The starting design is an 88-residue minibinder that lays two helices against a Tc1-like transposase DDE domain-containing protein from Pseudomonadota. All structures and outcomes here are computed predictions about the interface, not measurements.

Target: MRGLRDETHFRRSQEVAVFLREQETNGKFNIYFFDESGASLTPSIPYAWQEIGKTRELPSKRSKRLNILGFINRKNEGQCHFVEESVNSGHVIEAFDAFAARYAEEYAATKVPCLVVLDNAPTHHSGVFKAKIDDWIAQGVCLHYLPTYSPELNLIEILWRKLKYEWLPMSAYKSYGCLKENVKNILFLFGTKYKITFV

Starting design: SDDEPKPGDTPEQRKAKLLNRLLQFAFRVEVEGENDDDMELYDLLFDLIKAIYAGDEAGKERALEALREHFEEKGDKKHERMLKAILR

This is the structural model for those sequences.
Amino acid sequence: MRGLRDETHFRRSQEVAVFLREQETNGKFNIYFFDESGASLTPSIPYAWQEIGKTRELPSKRSKRLNILGFINRKNEGQCHFVEESVNSGHVIEAFDAFAARYAEEYAATKVPCLVVLDNAPTHHSGVFKAKIDDWIAQGVCLHYLPTYSPELNLIEILWRKLKYEWLPMSAYKSYGCLKENVKNILFLFGTKYKITFV
Amino acid sequence: SDDEPKPGDTPEQRKAKLLNRLLQFAFRVEVEGENDDDMELYDLLFDLIKAIYAGDEAGKERALEALREHFEEKGDKKHERMLKAILR
């Protein structure tokens, strides 16, 4: 795994992460973590509960996926955007536009800038995405990239595990519509009914 | 803009505003960067940020000298002017 990772770059990024956490604790930044994930009928239900001998439908019917573009922070505050198509830069830009517009109100009130931490995915490097950076900065939102091969530094990975492994009930997987409703409801209640204890 | 220094700022407020502007600049370089020279600049800017945060005057001087050498060697007048504006 780590043979592809520049050790010097990874160590620098860990130093940056520690520094940024100190700045957040001191109230100098609000730090959010952005990531994309998805939910589908396939991965979480034990096969032992499936009916024997069922004919498999065309992959497109069974491959329906709810893509989730999420922002969360250590205070259990967050925002989610849902996409049922393949995610592209346009969807990511729309999510960031909505997040930044919402944060602009907090920025105007507090003058505390926001830092959104995200990975280096191609949809986060496109020319149309980069063209938006100045607009988001004006709304108080700055971006910071995680180093390659460093998902362990992205706090929002905990949210995906909690959602998929702990919070979604087995009954949510009985249909795509049921799954979509349950995911949206749980994430809407993130910060109230559904919380993560961060250390 | 909102991180601009003001005549009434305490030394602590001035330091905090400077660090915010430097961090935003460093991360802009990181995100917009296209080559190894931009990554080198990012690393040097972070060294400066750490030194200022820690009150490390010797580290600050070393980081500023390294940045000066980087700008001269690479001919990077755009980022040099931006940094000078932040540090004024």

On the binder's first helix, Phe27 sits among target Val16, Leu20, Leu115, Cys142 and His144, while Arg28 pairs with target Asp134. On the second, Phe46, Ile49 and Tyr53 gather around target Phe19, and Asp43 and Asp47 form salt bridges with target Arg12. Each design below modifies the best so far, the incumbent, and is compared with it.

## Design 1: position 20

The substitution is asparagine 20 to lysine, where the asparagine only grazes target Lys28, Phe29 and Pro113. Predicted affinity rises, and this design becomes the incumbent. The lysine lies against target Pro113 and hydrogen-bonds to the backbone of Lys111. Its longer reach probably outweighs the loss of binder Phe27's contact with target Cys142.

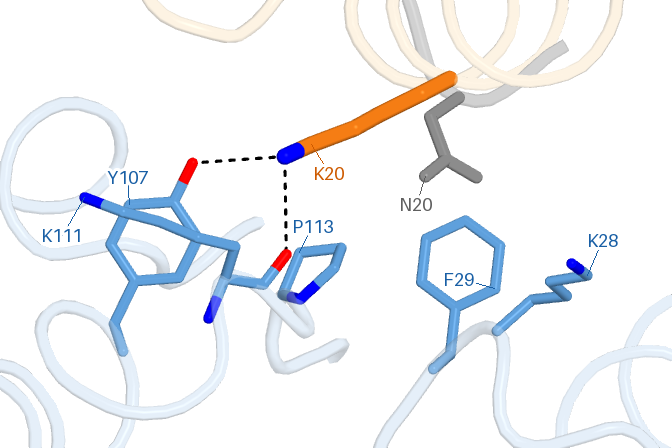
Asparagine 20 (gray) to lysine (orange), with target Lys28, Phe29, Tyr107, Lys111 and Pro113 in blue. These views use one predicted model apiece and draw its polar contacts as dashes; a bond that most other predictions lack is treated as absent in the text.

## Design 2: positions 2 and 42

Aspartate 2 to phenylalanine comes with tyrosine 42 to glutamate. The aspartate forms a salt bridge with target Lys111, and the tyrosine brushes target Val16 and His144. Computed binding goes down sharply. No reliable bound arrangement emerges, so contacts cannot show which substitution is responsible.

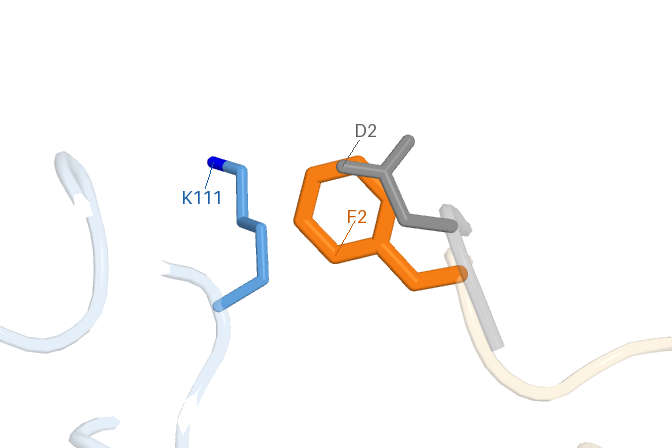
Aspartate 2 to phenylalanine, with target Lys111.

## Design 3: position 53

Tyrosine 53 to glutamine replaces a residue that touches target Phe19, Glu22 and Gln23 and hydrogen-bonds to Glu22 and Asn26. The modelled interaction is essentially unchanged, and the incumbent stays. Glutamine keeps only target Phe19, which binder Lys50 now also reaches, suggesting that the hydrogen bonds are dispensable.

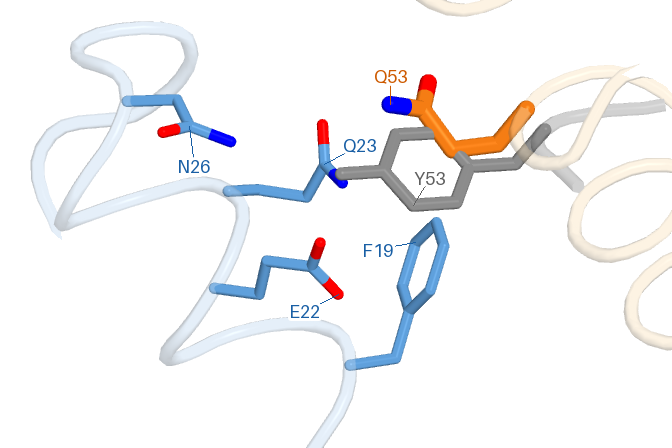
Tyrosine 53 to glutamine, with target Phe19, Glu22, Gln23 and Asn26.

## Design 4: position 27

Phenylalanine 27 to tyrosine adds a hydroxyl to the ring lodged among target Val16, Leu20, Leu115 and His144. By the model, this design is far less likely to bind. It has no dependable placement on the target, perhaps because this largely hydrophobic pocket accommodates a polar group poorly.

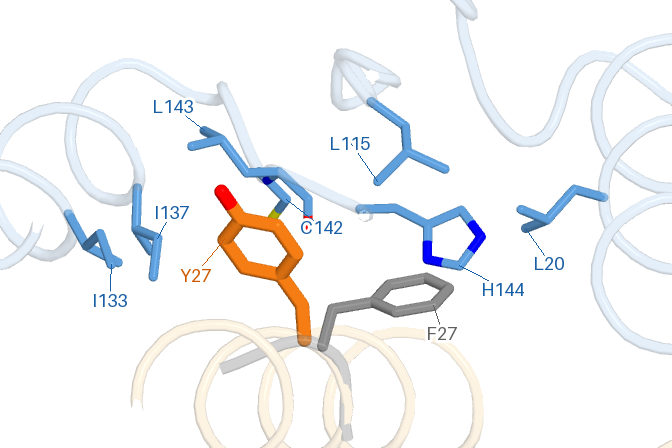
Phenylalanine 27 to tyrosine, overlaid on the incumbent's pose, with target residues including Leu20, Leu115 and His144.

## Design 5: position 53

Tyrosine 53 to tryptophan enlarges the ring beside target Phe19, Glu22, Gln23 and Asn26. Predicted affinity falls steeply. Tryptophan touches target Phe19 and Gln23 but makes neither hydrogen bond. Since glutamine loses those bonds harmlessly, bulk is the likelier cause.

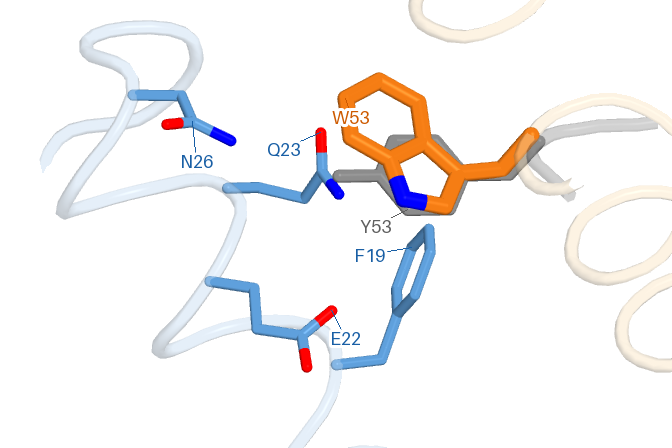
Tyrosine 53 to tryptophan, with target Phe19, Glu22, Gln23 and Asn26.

## Design 6: position 24

Glutamine 24 to isoleucine alters a first-helix residue resting on target Cys142. The modelled interaction gets much stronger, making this the incumbent. Isoleucine meets the same cysteine, and a nonpolar side chain plausibly suits that surface better. Binder Asp2, Arg28 and Glu32 also gain packing against target Lys111, Ile137 and Ile133 respectively, although binder Glu30 loses its packing against target Tyr145.

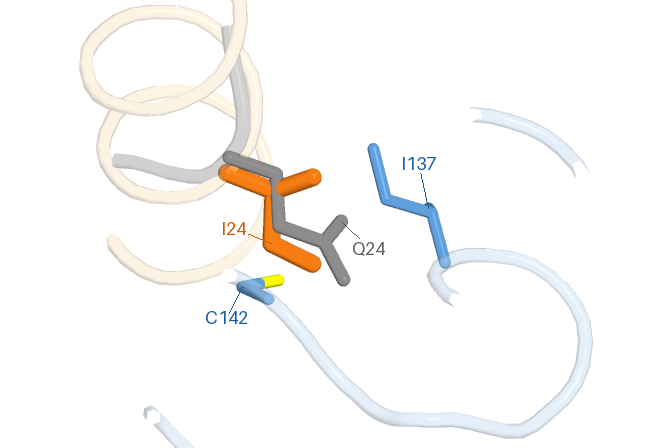
Glutamine 24 to isoleucine, with target Ile137 and Cys142.

## Design 7: position 28

Arginine 28 to glutamate reverses the charge of a residue that pairs with target Asp134 and leans on Ile137. This is predicted to diminish binding greatly. Glutamate puts a negative charge beside target Asp134, and repulsion probably explains why the binder shifts, losing interactions with target Lys111, Tyr107 and Val16.

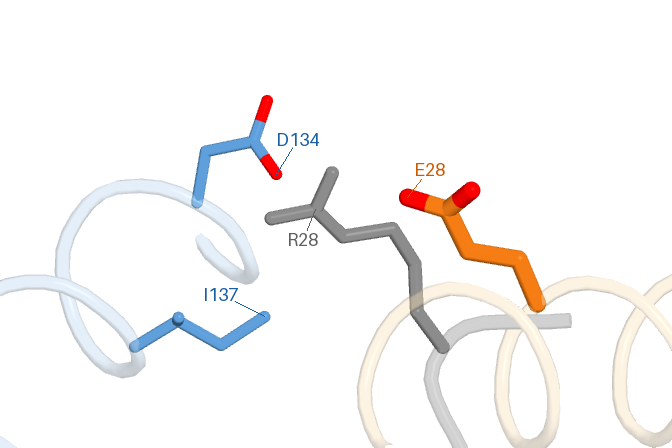
Arginine 28 to glutamate, with target Asp134 and Ile137.

## Design 8: positions 23 and 32

Leucine 23 to methionine accompanies glutamate 32 to leucine. Leu23 touches target Phe19 and Phe29, while Glu32 rests on target Ile133, near the like-charged Asp134. Computed binding goes up, and both substitutions join the incumbent. Met23 adds target Gln23 to the old contacts, and Leu32 lies against target Lys130 and Ile133. Wider packing, relief of repulsion or both could account for the gain.

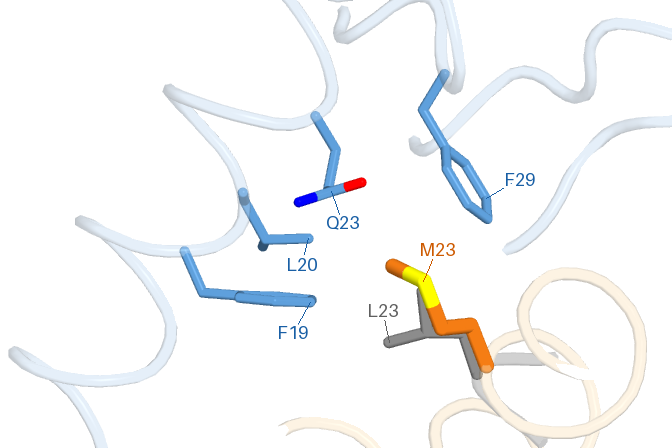
Leucine 23 to methionine, with target Phe19, Leu20, Gln23 and Phe29.

## Design 9: position 46

Phenylalanine 46 to isoleucine removes a second-helix ring spanning target Arg12, Glu15, Val16 and Phe19. Predicted affinity holds about level, so phenylalanine stays. Isoleucine reaches only target Val16, which suggests that the ring's other contacts add little.

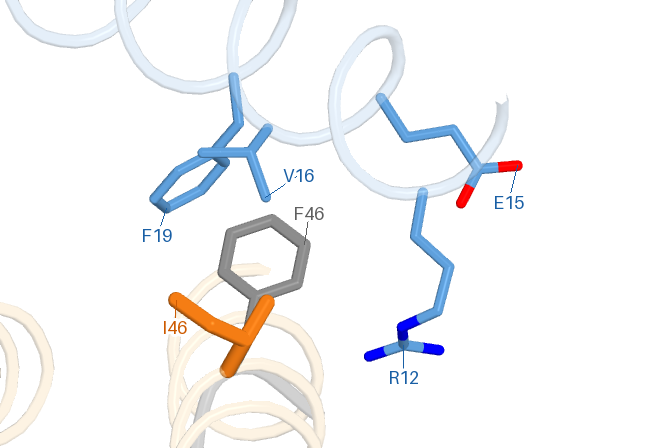
Phenylalanine 46 to isoleucine, with target Arg12, Glu15, Val16 and Phe19.

## Design 10: positions 46 and 53

This design combines phenylalanine 46 to histidine with tyrosine 53 to histidine. Both original rings touch target Phe19, the first also meeting Arg12, Glu15 and Val16, and the second Glu22 and Asn26. Computed binding hardly moves, and neither substitution is kept. His46 retains target Val16 and His53 retains target Phe19, which may be all these positions need.

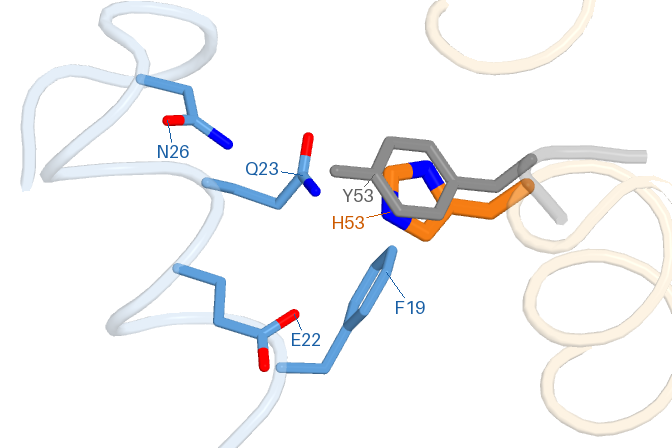
Tyrosine 53 to histidine, with target Phe19, Glu22, Gln23 and Asn26.

## Design 11: positions 23 and 30

Methionine 23 to leucine is paired with glutamate 30 to threonine. The methionine contacts target Phe19, Gln23 and Phe29, and the glutamate hydrogen-bonds to target His144. The modelled interaction gets weaker. Leucine gives up target Gln23, and the short threonine finds no lasting partner. Either loss could matter, and this design cannot separate them.

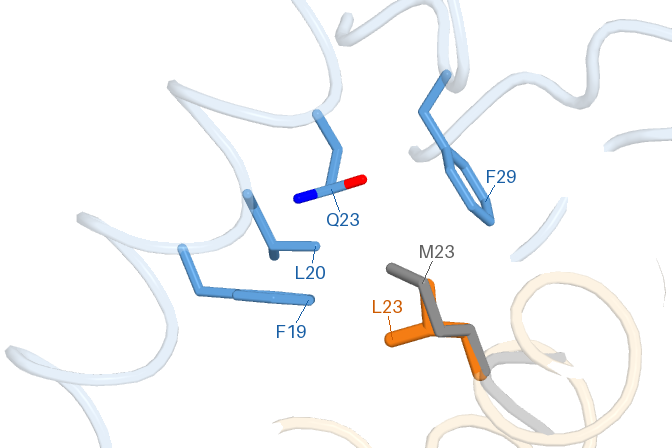
Methionine 23 to leucine, with target Phe19, Leu20, Gln23 and Phe29.

## Design 12: position 36

Aspartate 36 to asparagine neutralizes a second-helix residue with no consistent target contact. By the model, binding is about as likely as before, and the incumbent stands. Asparagine is equally unengaged, and binder Asp43 loses a backbone hydrogen bond with target Arg12 at no evident cost.

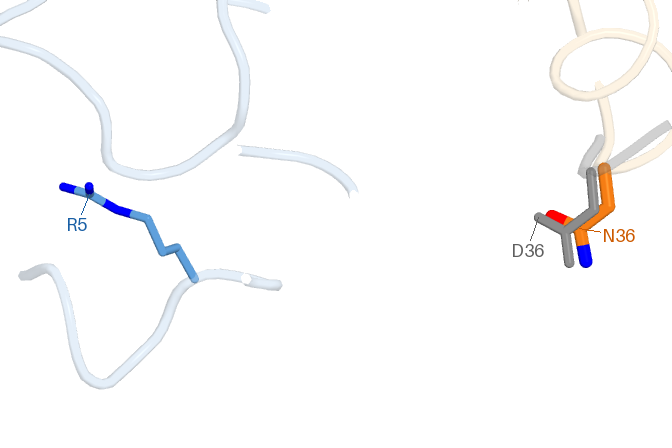
Aspartate 36 to asparagine, with target Arg5.

## Design 13: position 47

Aspartate 47 to tyrosine replaces a salt-bridge partner of target Arg12. Predicted affinity is much the same, so aspartate remains. The tyrosine lies against that arginine, and this packing may compensate for the lost charge pair.

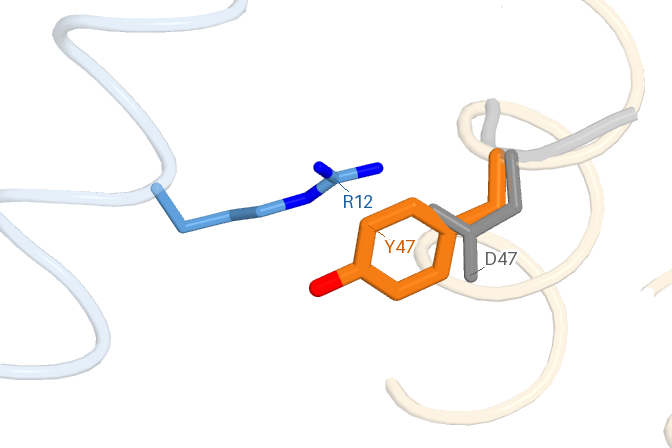
Aspartate 47 to tyrosine, with target Arg12.

## Design 14: position 2

Aspartate 2 to isoleucine changes the loop residue paired with target Lys111. Computed binding stays level, and the substitution is not adopted. Isoleucine still touches the lysine, so the salt bridge appears optional, and its loss alone is unlikely to explain design 2.

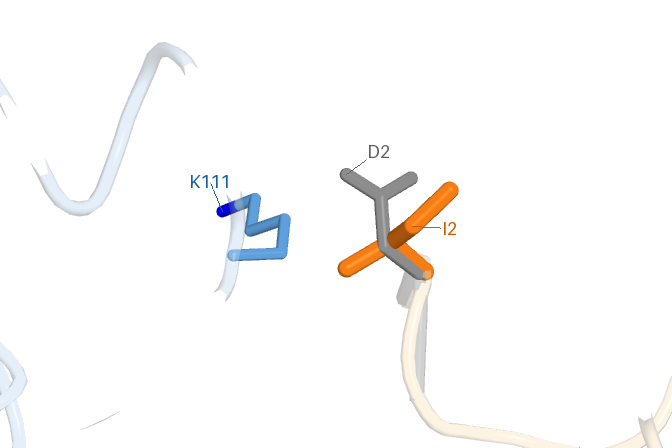
Aspartate 2 to isoleucine, with target Lys111.

## Design 15: position 36

Aspartate 36 to glutamine puts a longer, neutral side chain where aspartate has no stable hold on the target. The modelled interaction is about as strong, leaving the incumbent in place. As with asparagine, no lasting contact forms, and binder Asp43 loses its backbone hydrogen bond with target Arg12. Position 36 seems peripheral.

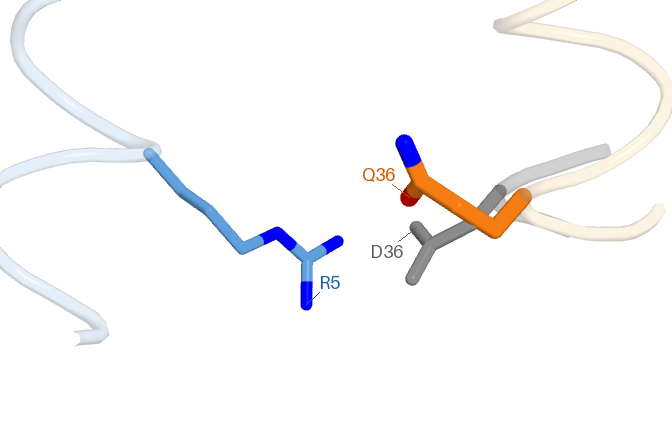
Aspartate 36 to glutamine, with target Arg5.

## Design 16: position 24

Isoleucine 24 to methionine lengthens the side chain on target Cys142. Predicted affinity shows little change, and isoleucine is retained. Methionine keeps that contact and adds target Pro113, suggesting that nonpolar character matters more here than exact shape.

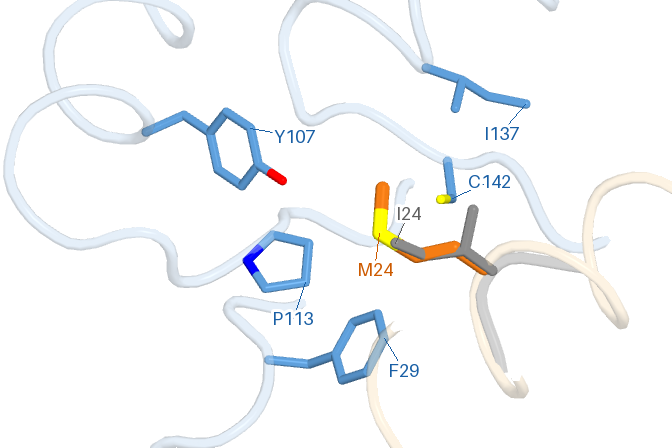
Isoleucine 24 to methionine, with target residues including Pro113 and Cys142.

## Design 17: position 27

Phenylalanine 27 to isoleucine puts a smaller, branched side chain in place of the ring against target Leu20, Leu115 and His144. The substitution is predicted to diminish binding. Isoleucine keeps target Leu115 and gains Phe29 but loses Leu20 and His144, so it probably underfills the pocket. Binder Tyr42 picks up target Val16, while backbone hydrogen bonds with target Lys130 and Arg12 disappear.

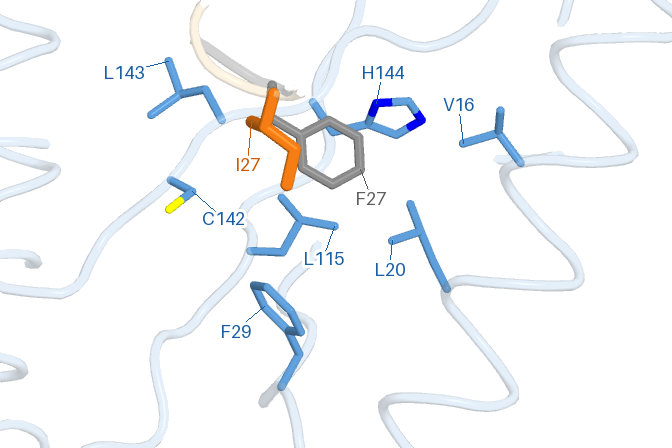
Phenylalanine 27 to isoleucine, with target residues including Leu20, Phe29, Leu115 and His144.

## The resulting binder

The best overall is design 8: SDDEPKPGDTPEQRKAKLLKRLMIFAFRVEVLGENDDDMELYDLLFDLIKAIYAGDEAGKERALEALREHFEEKGDKKHERMLKAILR

It carries asparagine 20 to lysine, leucine 23 to methionine, glutamine 24 to isoleucine and glutamate 32 to leucine, all on the first helix. Its predicted binding is far stronger than the starting design's, and its interface is modelled with confidence.

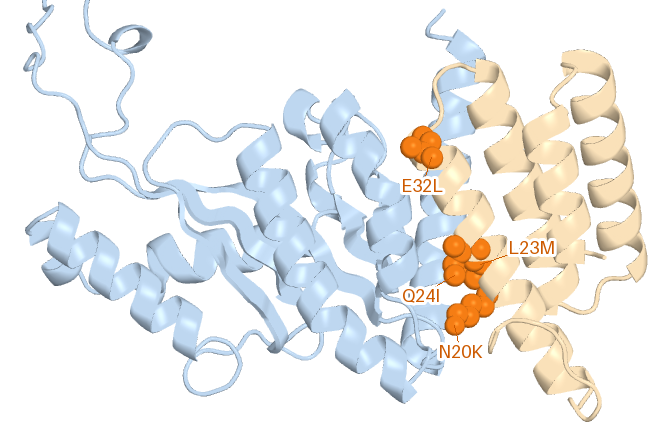
The final complex, with the target pale blue, the binder pale orange and the substituted side chains as orange spheres.

## What the target favors

The predictions favor a first helix with phenylalanine at 27, a nonpolar residue such as isoleucine or methionine at 24, arginine at 28 opposite target Asp134, and lysine at 20 reaching the backbone of target Lys111. They also favor binder Met23 with Leu32, and Glu30 facing target His144, though that evidence comes only from paired substitutions. Binder Val31 and Ile49 make hydrophobic contacts but remain untested.

The second helix is more permissive in the model. Smaller residues serve at 46 and 53 while still touching target Val16 and Phe19, and positions 36 and 47 tolerate the substitutions tried. The changes to avoid are tyrosine or isoleucine at 27, a negative charge at 28, tryptophan at 53, and the binder combinations of Phe2 with Glu42 and Leu23 with Thr30.